# Nanobody variants against a GIY-YIG nuclease family protein

Target, a GIY-YIG nuclease family protein from Gammaproteobacteria: MWSLYLVRTACDRLYTGITTDVERRFRQHSKGRGAKALRGKGPLTLEFHTPIGDRAQASRVEYRVKQLTRAQKEAVLIRQALPEHCLEPL

Starting nanobody, numbered sequentially along the chain: QVQLQESGGGLVQPGGSLRLSCAASGTNLDGSRLGWYRQAPGKERELVASIASIRKTYYAESVEGRFTISRDNVKNTLYLQMNSLKPEDTAMYYCRDFLHYSWGQGTQVTVSS

Predicted starting complex, target first:
């Protein structure tokens, strides 16, 4: 089961990722052992996560979420839900 | 793993105030968003407020300006200060951690004349 997640950096950037274990991956990022883009960007906040499905599905959702504007990502955090179009099958 | 315990609910008159507390134990919640939800009879649970960092809070429109969420990261405790309470605020209030999406047992708030 792959999940999509959003992490906020100390400089108020939102990072989109996918993983099979959200807590483990978030702790890796927080300890500087995760994505290069997040190293030295702490403290980090886990703002949102949701299960998606297999890796192919999660990768497509990740791509679509990365295309969202900042305002659209903030709406995800308020609603705690992805826009429906991000979840649509191809 | 995470245990969440709400307290501070009770019966109060319209216009009154209550302060809810939620003690979290059993795991590290650093970096997790914490939130308060409520559920009135016959309705679904709804997010009332959440807080992820000192500066990033969310409030539902129906409570904005009346409720204040805060957290003490040393004590792992979440608070909800509820002022100017209305009968429509009557509900069971639950805290939730967003890292594990865990729930507490809830505390009842009843606002009646």
């Amino acid at each position: 089961m792959w999940s999509l997640y959003l992490v906020r950096t100390a400089c108020d950037r939102l990072y989109t990722g996918i993983t099979t274990d959200v807590e483990r991956r978030f702790r890796q990022h927080s300890k500087g052992r995760g994505a290069k883009a997040l190293r030295g960007k702490g403290p980090l906040t886990l703002e949102f996560h949701t299960p998606i499905g297999d890796r192919a599905q999660a990768s497509r959702v990740e791509y679509r979420v990365k295309q969202l504007t900042r305002a659209q990502k903030e709406a995800v955090l308020i609603r705690q839900a992805l826009p429906e179009h991000c979840l649509e099958p191809l | 793993q995470v245990q969440l315990q709400e307290s501070g609910g009770g019966l109060v008159q319209p216009g009154g105030s209550l302060r809810l507390s939620c003690a979290a134990s059993g795991t590290n919640l650093d970096g997790s968003r914490l939130g308060w939800y409520r559920q009135a009879p016959g309705k679904e649970r709804e997010l009332v407020a959440s807080i992820a960092s000192i500066r990033k809070t969310y409030y539902a429109e129906s409570v904005e300006g009346r409720f204040t969420i805060s957290r003490d990261n040393v004590k792992n405790t979440l608070y909800l200060q509820m002022n100017s309470l209305k009968p429509e605020d009557t509900a069971m209030y639950y805290c939730r951690d967003f890292l594990h999406y865990s729930w507490g047992q809830g505390t009842q708030v009843t606002v009646s004349s």

The binding outcomes below were judged from the interfaces of predicted structures, so nothing here was measured.

## Variant 1

Changing the binder's leucine 99 to aspartate, in CDR3, sharply lowered predicted affinity. Leu99 had packed against the target's Glu23 and made a backbone hydrogen bond to its His49, whereas the variant could not be placed reliably. Aspartate probably gave up hydrophobic packing while bringing a negative charge close to Glu23.

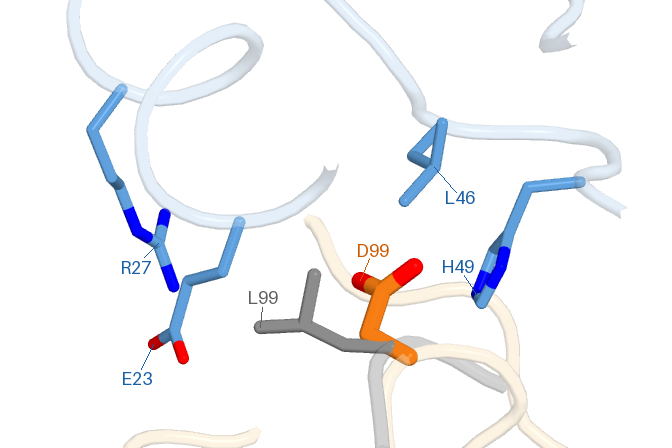
Leucine 99 to aspartate, overlaid on the earlier pose near Glu23, Leu46 and His49, with the old side chain gray, the new one orange and target residues blue. Only one of the repeated predictions is pictured each time, with dashes for its possible hydrogen bonds; the text follows the consensus of the predictions, so the two can differ.

## Variant 2

Predicted affinity fell when asparagine 28 was changed to tyrosine in CDR1. The backbone of Asn28 had hydrogen-bonded to the target's Arg27, and with tyrosine the binding pose became uncertain. A backbone bond needs no particular side chain, so this contact alone did not explain the loss.

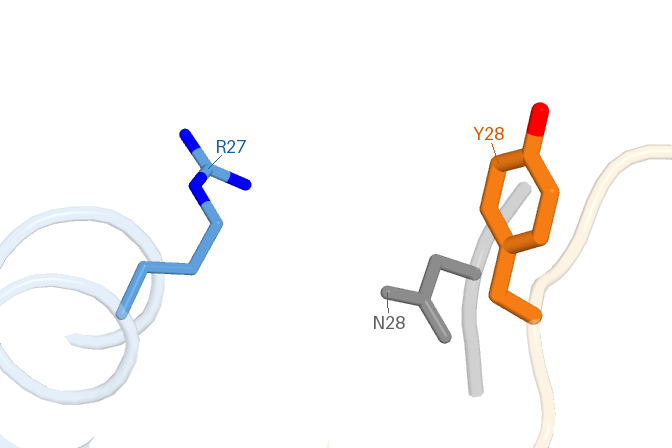
Asparagine 28 to tyrosine, with the target's Arg27.

## Variant 3

Two CDR2 changes, alanine 52 to threonine and tyrosine 58 to aspartate, together reduced predicted affinity. Ala52 had rested against the target's Thr45, and Tyr58 against its Ile78. No dependable pose emerged. Threonine may have crowded the first site, or aspartate may have been a poor partner for the nonpolar isoleucine.

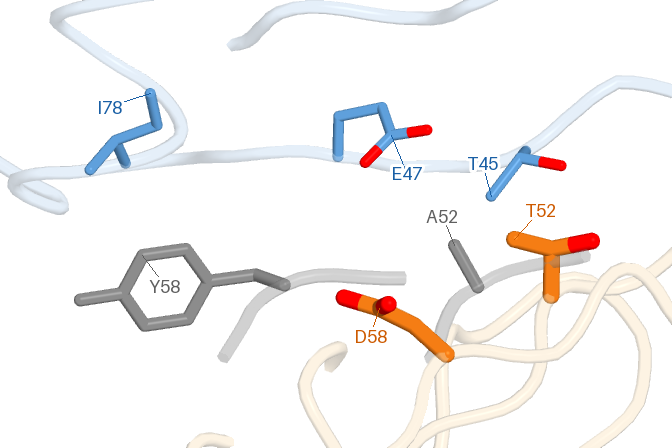
Alanine 52 to threonine and tyrosine 58 to aspartate, with the target's Thr45, Glu47 and Ile78.

## Variant 4

With lysine 56 changed to glutamate in CDR2 and tyrosine 101 to threonine in CDR3, predicted affinity fell steeply. Lys56 had packed on the target's Arg8 despite their like charges. Tyr101 had lain against the target's His49, hydrogen-bonding to that residue's backbone and to Gln80. Although glutamate might have complemented Arg8, the variant had no well-defined pose, and the loss could not be assigned to either change.

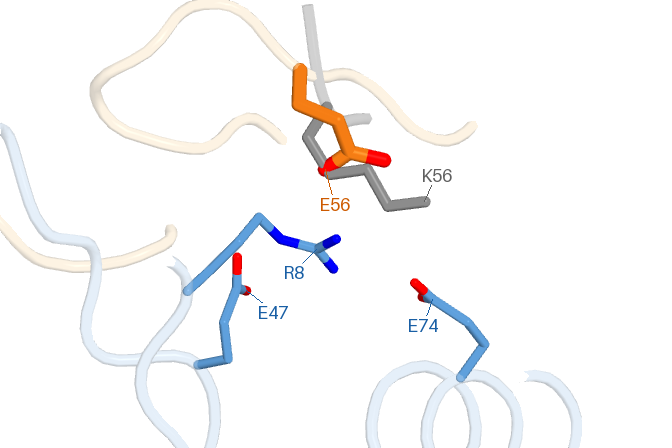
Lysine 56 to glutamate, with the target's Arg8, Glu47 and Glu74.

## Variant 5

Changing alanine 52 to glycine raised predicted affinity. Glycine only grazed the target's Thr45, where alanine had packed, but the neighboring binder residue Ser53 gained hydrogen bonds to Thr45 and to the backbone of the target's Leu44. Removing the methyl group probably let CDR2 settle closer to this strand. This variant replaced the starting sequence as the working design.

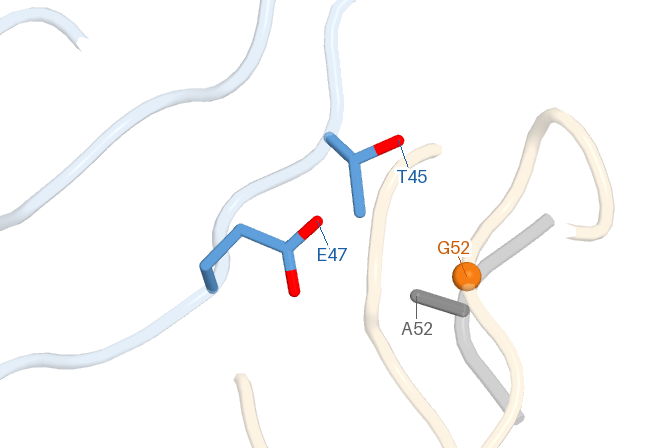
Alanine 52 to glycine, with the target's Thr45 and Glu47.

## Variant 6

A large fall in predicted affinity followed the change of glycine 31 to leucine in CDR1. Gly31 had formed a backbone-to-backbone hydrogen bond with Leu46, in a strand of the target. With leucine, no convincing complex was obtained, suggesting that a long side chain obstructed this close approach.

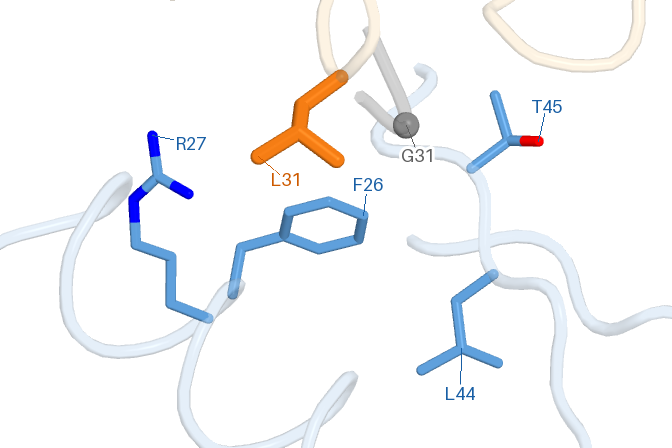
Glycine 31 to leucine, with the target's Phe26, Arg27, Leu44 and Thr45.

## Variant 7

Predicted affinity rose on changing phenylalanine 98 to tyrosine in CDR3. Both residues made a backbone hydrogen bond to the target's His49 and packed against its Gln80. Elsewhere, the binder's Ile54 gained contact with the target's Ala10, while Tyr58 lost its packing on Ile78. The added hydroxyl had no evident partner, leaving the gain largely unexplained. Tyr98 joined Gly52 in the working design.

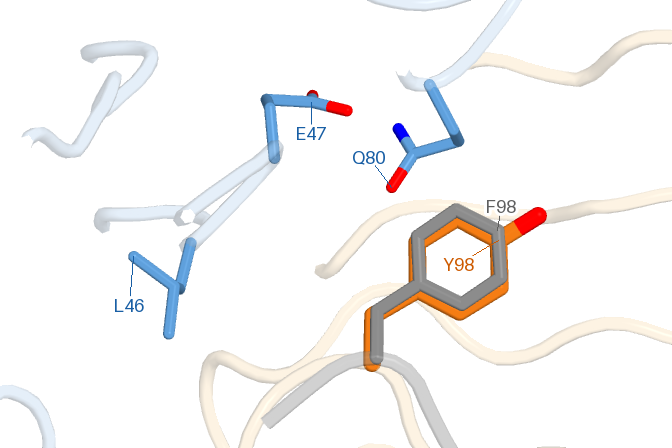
Phenylalanine 98 to tyrosine, with the target's Leu46, Glu47 and Gln80.

## Variant 8

Aspartate 30 to arginine and glycine 31 to lysine, combined in CDR1, made predicted affinity fall markedly. The old residues had used their backbones to bond to the target's Arg27 and Leu46, respectively. The variant's position on the target was unresolved. Added positive charge near Arg27 or a long side chain at position 31 could have been responsible.

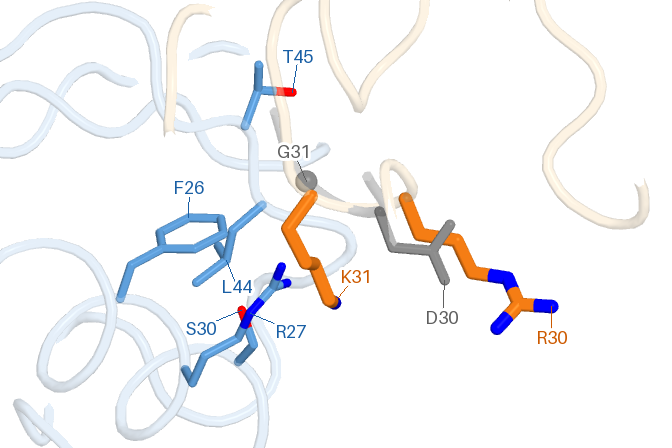
Aspartate 30 to arginine and glycine 31 to lysine, overlaid on the earlier pose near the target's Phe26, Arg27 and Thr45.

## Variant 9

When leucine 99 was changed to glutamine, predicted affinity dropped sharply. In the working design, Leu99 packed against the target's Glu23 and Leu46 and kept its backbone bond to His49. Glutamine, like aspartate, yielded no reliable pose. Because glutamine is neutral, charge repulsion could not explain both results, and a need for hydrophobic packing seemed more likely.

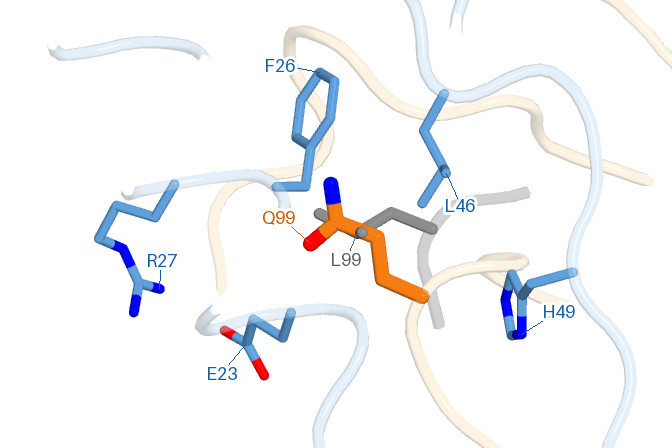
Leucine 99 to glutamine, with the target's Glu23, Phe26, Leu46 and His49.

## Variant 10

Changing glycine 31 to proline caused a steep fall in predicted affinity. The glycine's backbone bond to the target's Leu46 gave way to an uncertain binding arrangement. Proline lacks an amide hydrogen and restricts backbone angles, either of which could have disrupted pairing with the strand.

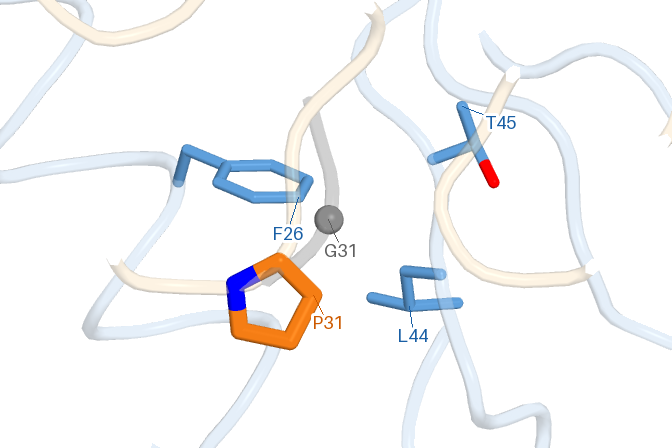
Glycine 31 to proline, with the target's Phe26, Leu44 and Thr45.

## Variant 11

The change of tyrosine 101 to aspartate increased predicted affinity. Aspartate made only marginal contact with the target's His49, giving up the tyrosine's packing and its hydrogen bonds to His49 and Gln80. However, the binder's Arg96 now bonded to Gln80, its Leu99 reached the target's Phe26, and its Tyr58 returned to Ile78. Removing the ring apparently allowed a better fit elsewhere, which also cautioned against blaming variant 4 on loss of that ring. Asp101 was carried forward.

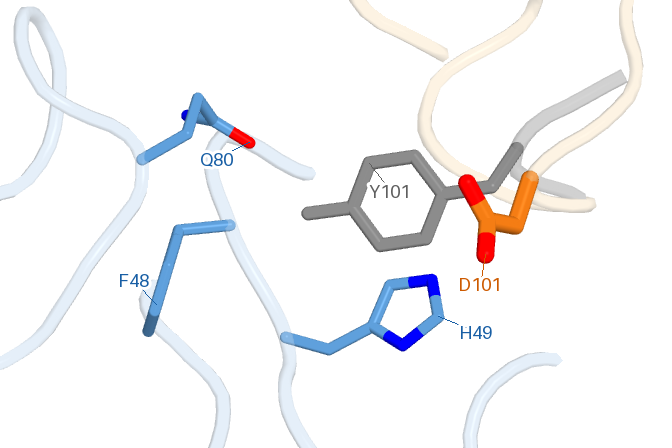
Tyrosine 101 to aspartate, with the target's Phe48, His49 and Gln80.

## Variant 12

Serine 53 to glycine in CDR2, together with leucine 99 to phenylalanine, produced a rise in predicted affinity. Gly53 exchanged the serine's bonds to the target's Leu44 and Thr45 for a backbone bond to Glu47. Phe99 kept the leucine's packing on the target's Glu23, Phe26 and Leu46 and the backbone bond to His49, consistent with a hydrophobic preference.

The wider interface also shifted. The binder's Arg33 gained packing on Leu77, its framework Leu47 on Ile78, and its Ile54 on Arg8 in place of Pro43. Its Asn28 and Asp30 lost their bonds to Arg27. Neither change could be credited alone, and both entered the working design.

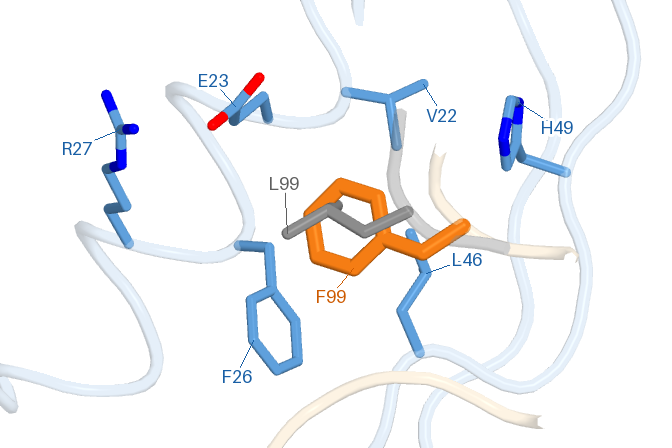
Leucine 99 to phenylalanine, with the target's Glu23, Phe26, Leu46 and His49.

## Variant 13

Predicted affinity fell heavily with the change of serine 32 to proline in CDR1. Ser32 had only brushed the target's Thr45 and Leu46, yet proline left the complex poorly defined. Its ring may have distorted the backbone between the binder's Gly31 and Arg33, both of which engaged the target.

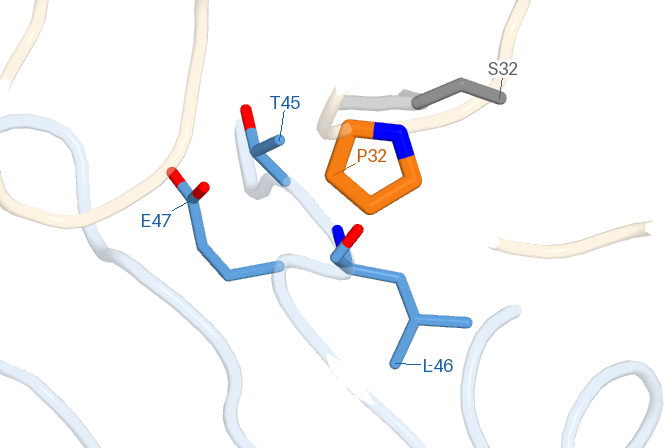
Serine 32 to proline, overlaid on the earlier pose near the target's Thr45, Leu46 and Glu47.

## Variant 14

Changing glycine 31 to threonine and arginine 33 to alanine, both in CDR1, lowered predicted affinity. Thr31 retained the backbone bond to the target's Leu46 and added packing on Phe26, so position 31 could accommodate a small side chain in this setting. Ala33 gained a backbone bond to Leu46 and still packed on the target's Glu47, but lost the arginine's salt bridge to Glu47 and its contact with Leu77. Those losses were a plausible cause, although the two changes were not separated.

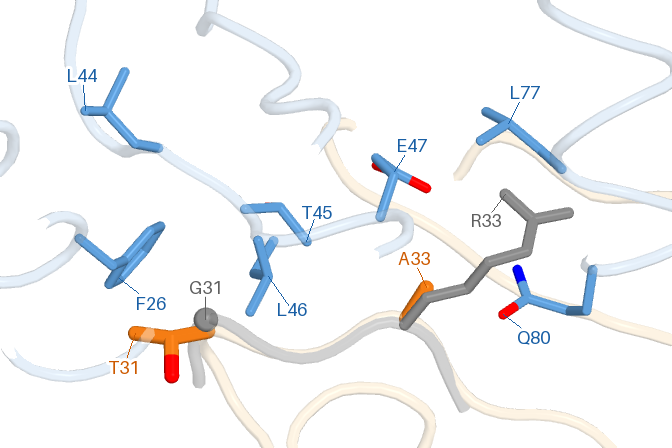
Glycine 31 to threonine and arginine 33 to alanine, with the target's Phe26, Leu46, Glu47 and Leu77.

## Variant 15

Predicted affinity was far lower after glycine 53 was changed to proline. Gly53 had bonded through its backbone to the target's Glu47, and no credible pose was found with proline. Serine and glycine had both formed backbone bonds here, which a rigid residue without an amide hydrogen probably could not reproduce.

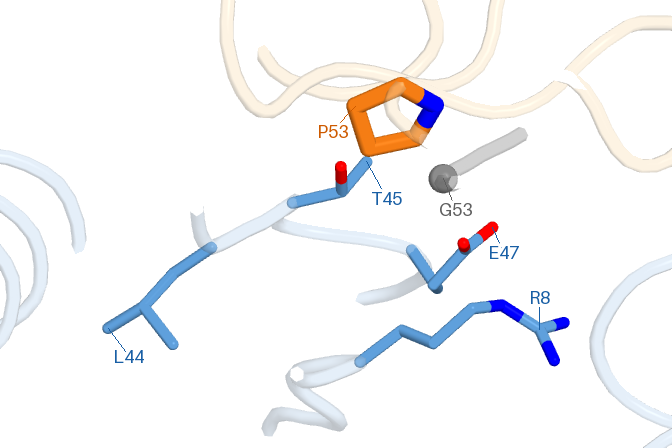
Glycine 53 to proline, overlaid on the earlier pose near the target's Arg8, Thr45 and Glu47.

## Variant 16

On its own, arginine 33 to asparagine brought a fall in predicted affinity. Asn33 packed on the target's Glu47 and hydrogen-bonded to its side chain and backbone, but it could not form the salt bridge and did not pack on Leu77. The arginine's charge and length apparently outweighed any repulsion from the target's nearby Arg8.

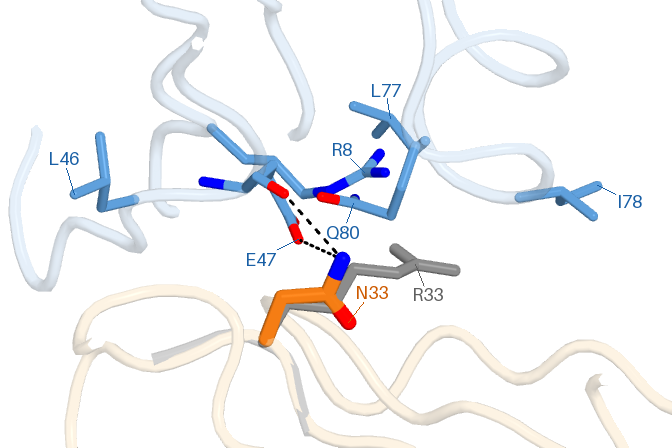
Arginine 33 to asparagine, with the target's Arg8, Glu47 and Leu77.

## Variant 17

Changing serine 32 to asparagine weakened predicted affinity. Both residues made only glancing contact with the target's Thr45 and Leu46, so the contacts offered no explanation. As with proline, an effect on the shape of CDR1 was possible.

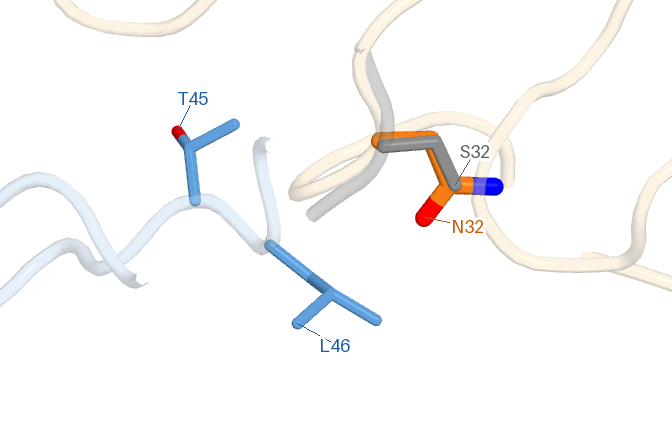
Serine 32 to asparagine, with the target's Thr45 and Leu46.

## Variant 18

With glycine 52 changed to lysine, predicted affinity fell substantially. Gly52 had lightly touched the target's Thr45 and Glu47. Lysine might have paired with the glutamate, but the variant could not be positioned with any certainty. Taken with the alanine and threonine results, this suggested little room for a side chain.

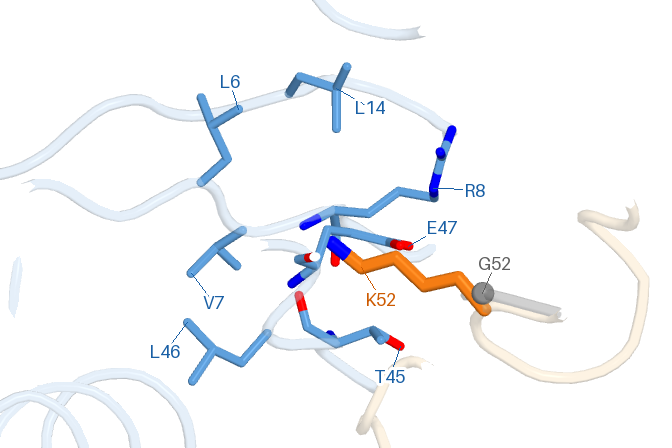
Glycine 52 to lysine, overlaid on the earlier pose near the target's Arg8, Thr45 and Glu47.

## Variant 19

Reverting aspartate 101 to tyrosine led to a large fall in predicted affinity. Where aspartate had scarcely met the target's His49, tyrosine restored the packing and the hydrogen bonds to His49 and Gln80. The binder's Asn28 and Asp30 also regained their bonds to Arg27. However, its Gly53 switched from the target's Glu47 to Thr45, its Arg33 lost packing on Leu77, and its Ile54 left Asp12. The ring seemed to favor a less suitable overall fit despite its own contacts.

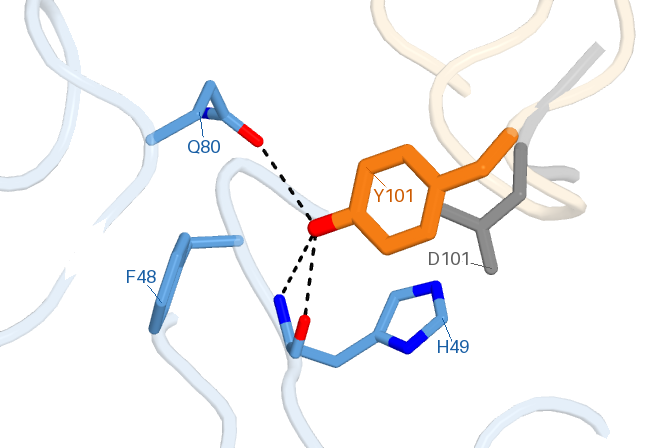
Aspartate 101 to tyrosine, with the target's Phe48, His49 and Gln80.

## The final design and the target's preferences

Variant 12 was the best design overall, with a confidently modelled interface and much higher predicted affinity than the starting nanobody. It carried five changes: alanine 52 to glycine, serine 53 to glycine, phenylalanine 98 to tyrosine, leucine 99 to phenylalanine and tyrosine 101 to aspartate.

Final sequence: QVQLQESGGGLVQPGGSLRLSCAASGTNLDGSRLGWYRQAPGKERELVASIGGIRKTYYAESVEGRFTISRDNVKNTLYLQMNSLKPEDTAMYYCRDYFHDSWGQGTQVTVSS

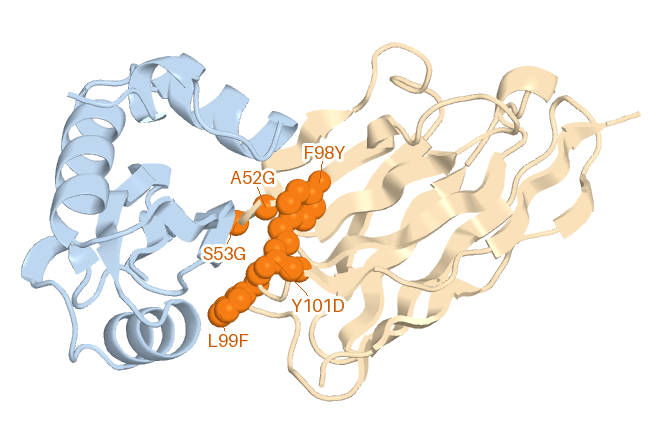
The final complex, with the target pale blue, the binder pale orange and side chains that differ from the start shown as orange spheres.

The predictions favored close backbone contact with the target strand running from Thr45 to His49. The binder's Gly31 bonded to Leu46, Gly53 to Glu47, and Tyr98 and Phe99 to His49. Glycine was preferred at position 52 and suited positions 31 and 53, while serine was the best residue tried at 32.

Around this strand, the predictions favored arginine at binder position 33 for its salt bridge to Glu47 and reach to Leu77. They also favored a hydrophobic residue at 99 against Glu23, Phe26 and Leu46, tyrosine at 98 beside Gln80, and aspartate over tyrosine at 101. Further contacts, not tested individually, came from the binder's Leu47 and Tyr58 on Ile78, Ile54 on Arg8, Ala10 and Asp12, and Lys56 in a salt bridge with Asp12.

The predictions disfavored long side chains at binder positions 31 and 52, proline at 31, 32 or 53, polar residues at 99, tyrosine at 28 and loss of Arg33. At positions 52 and 101, they favored giving up a residue's own contacts where the rest of the binder then appeared to fit better.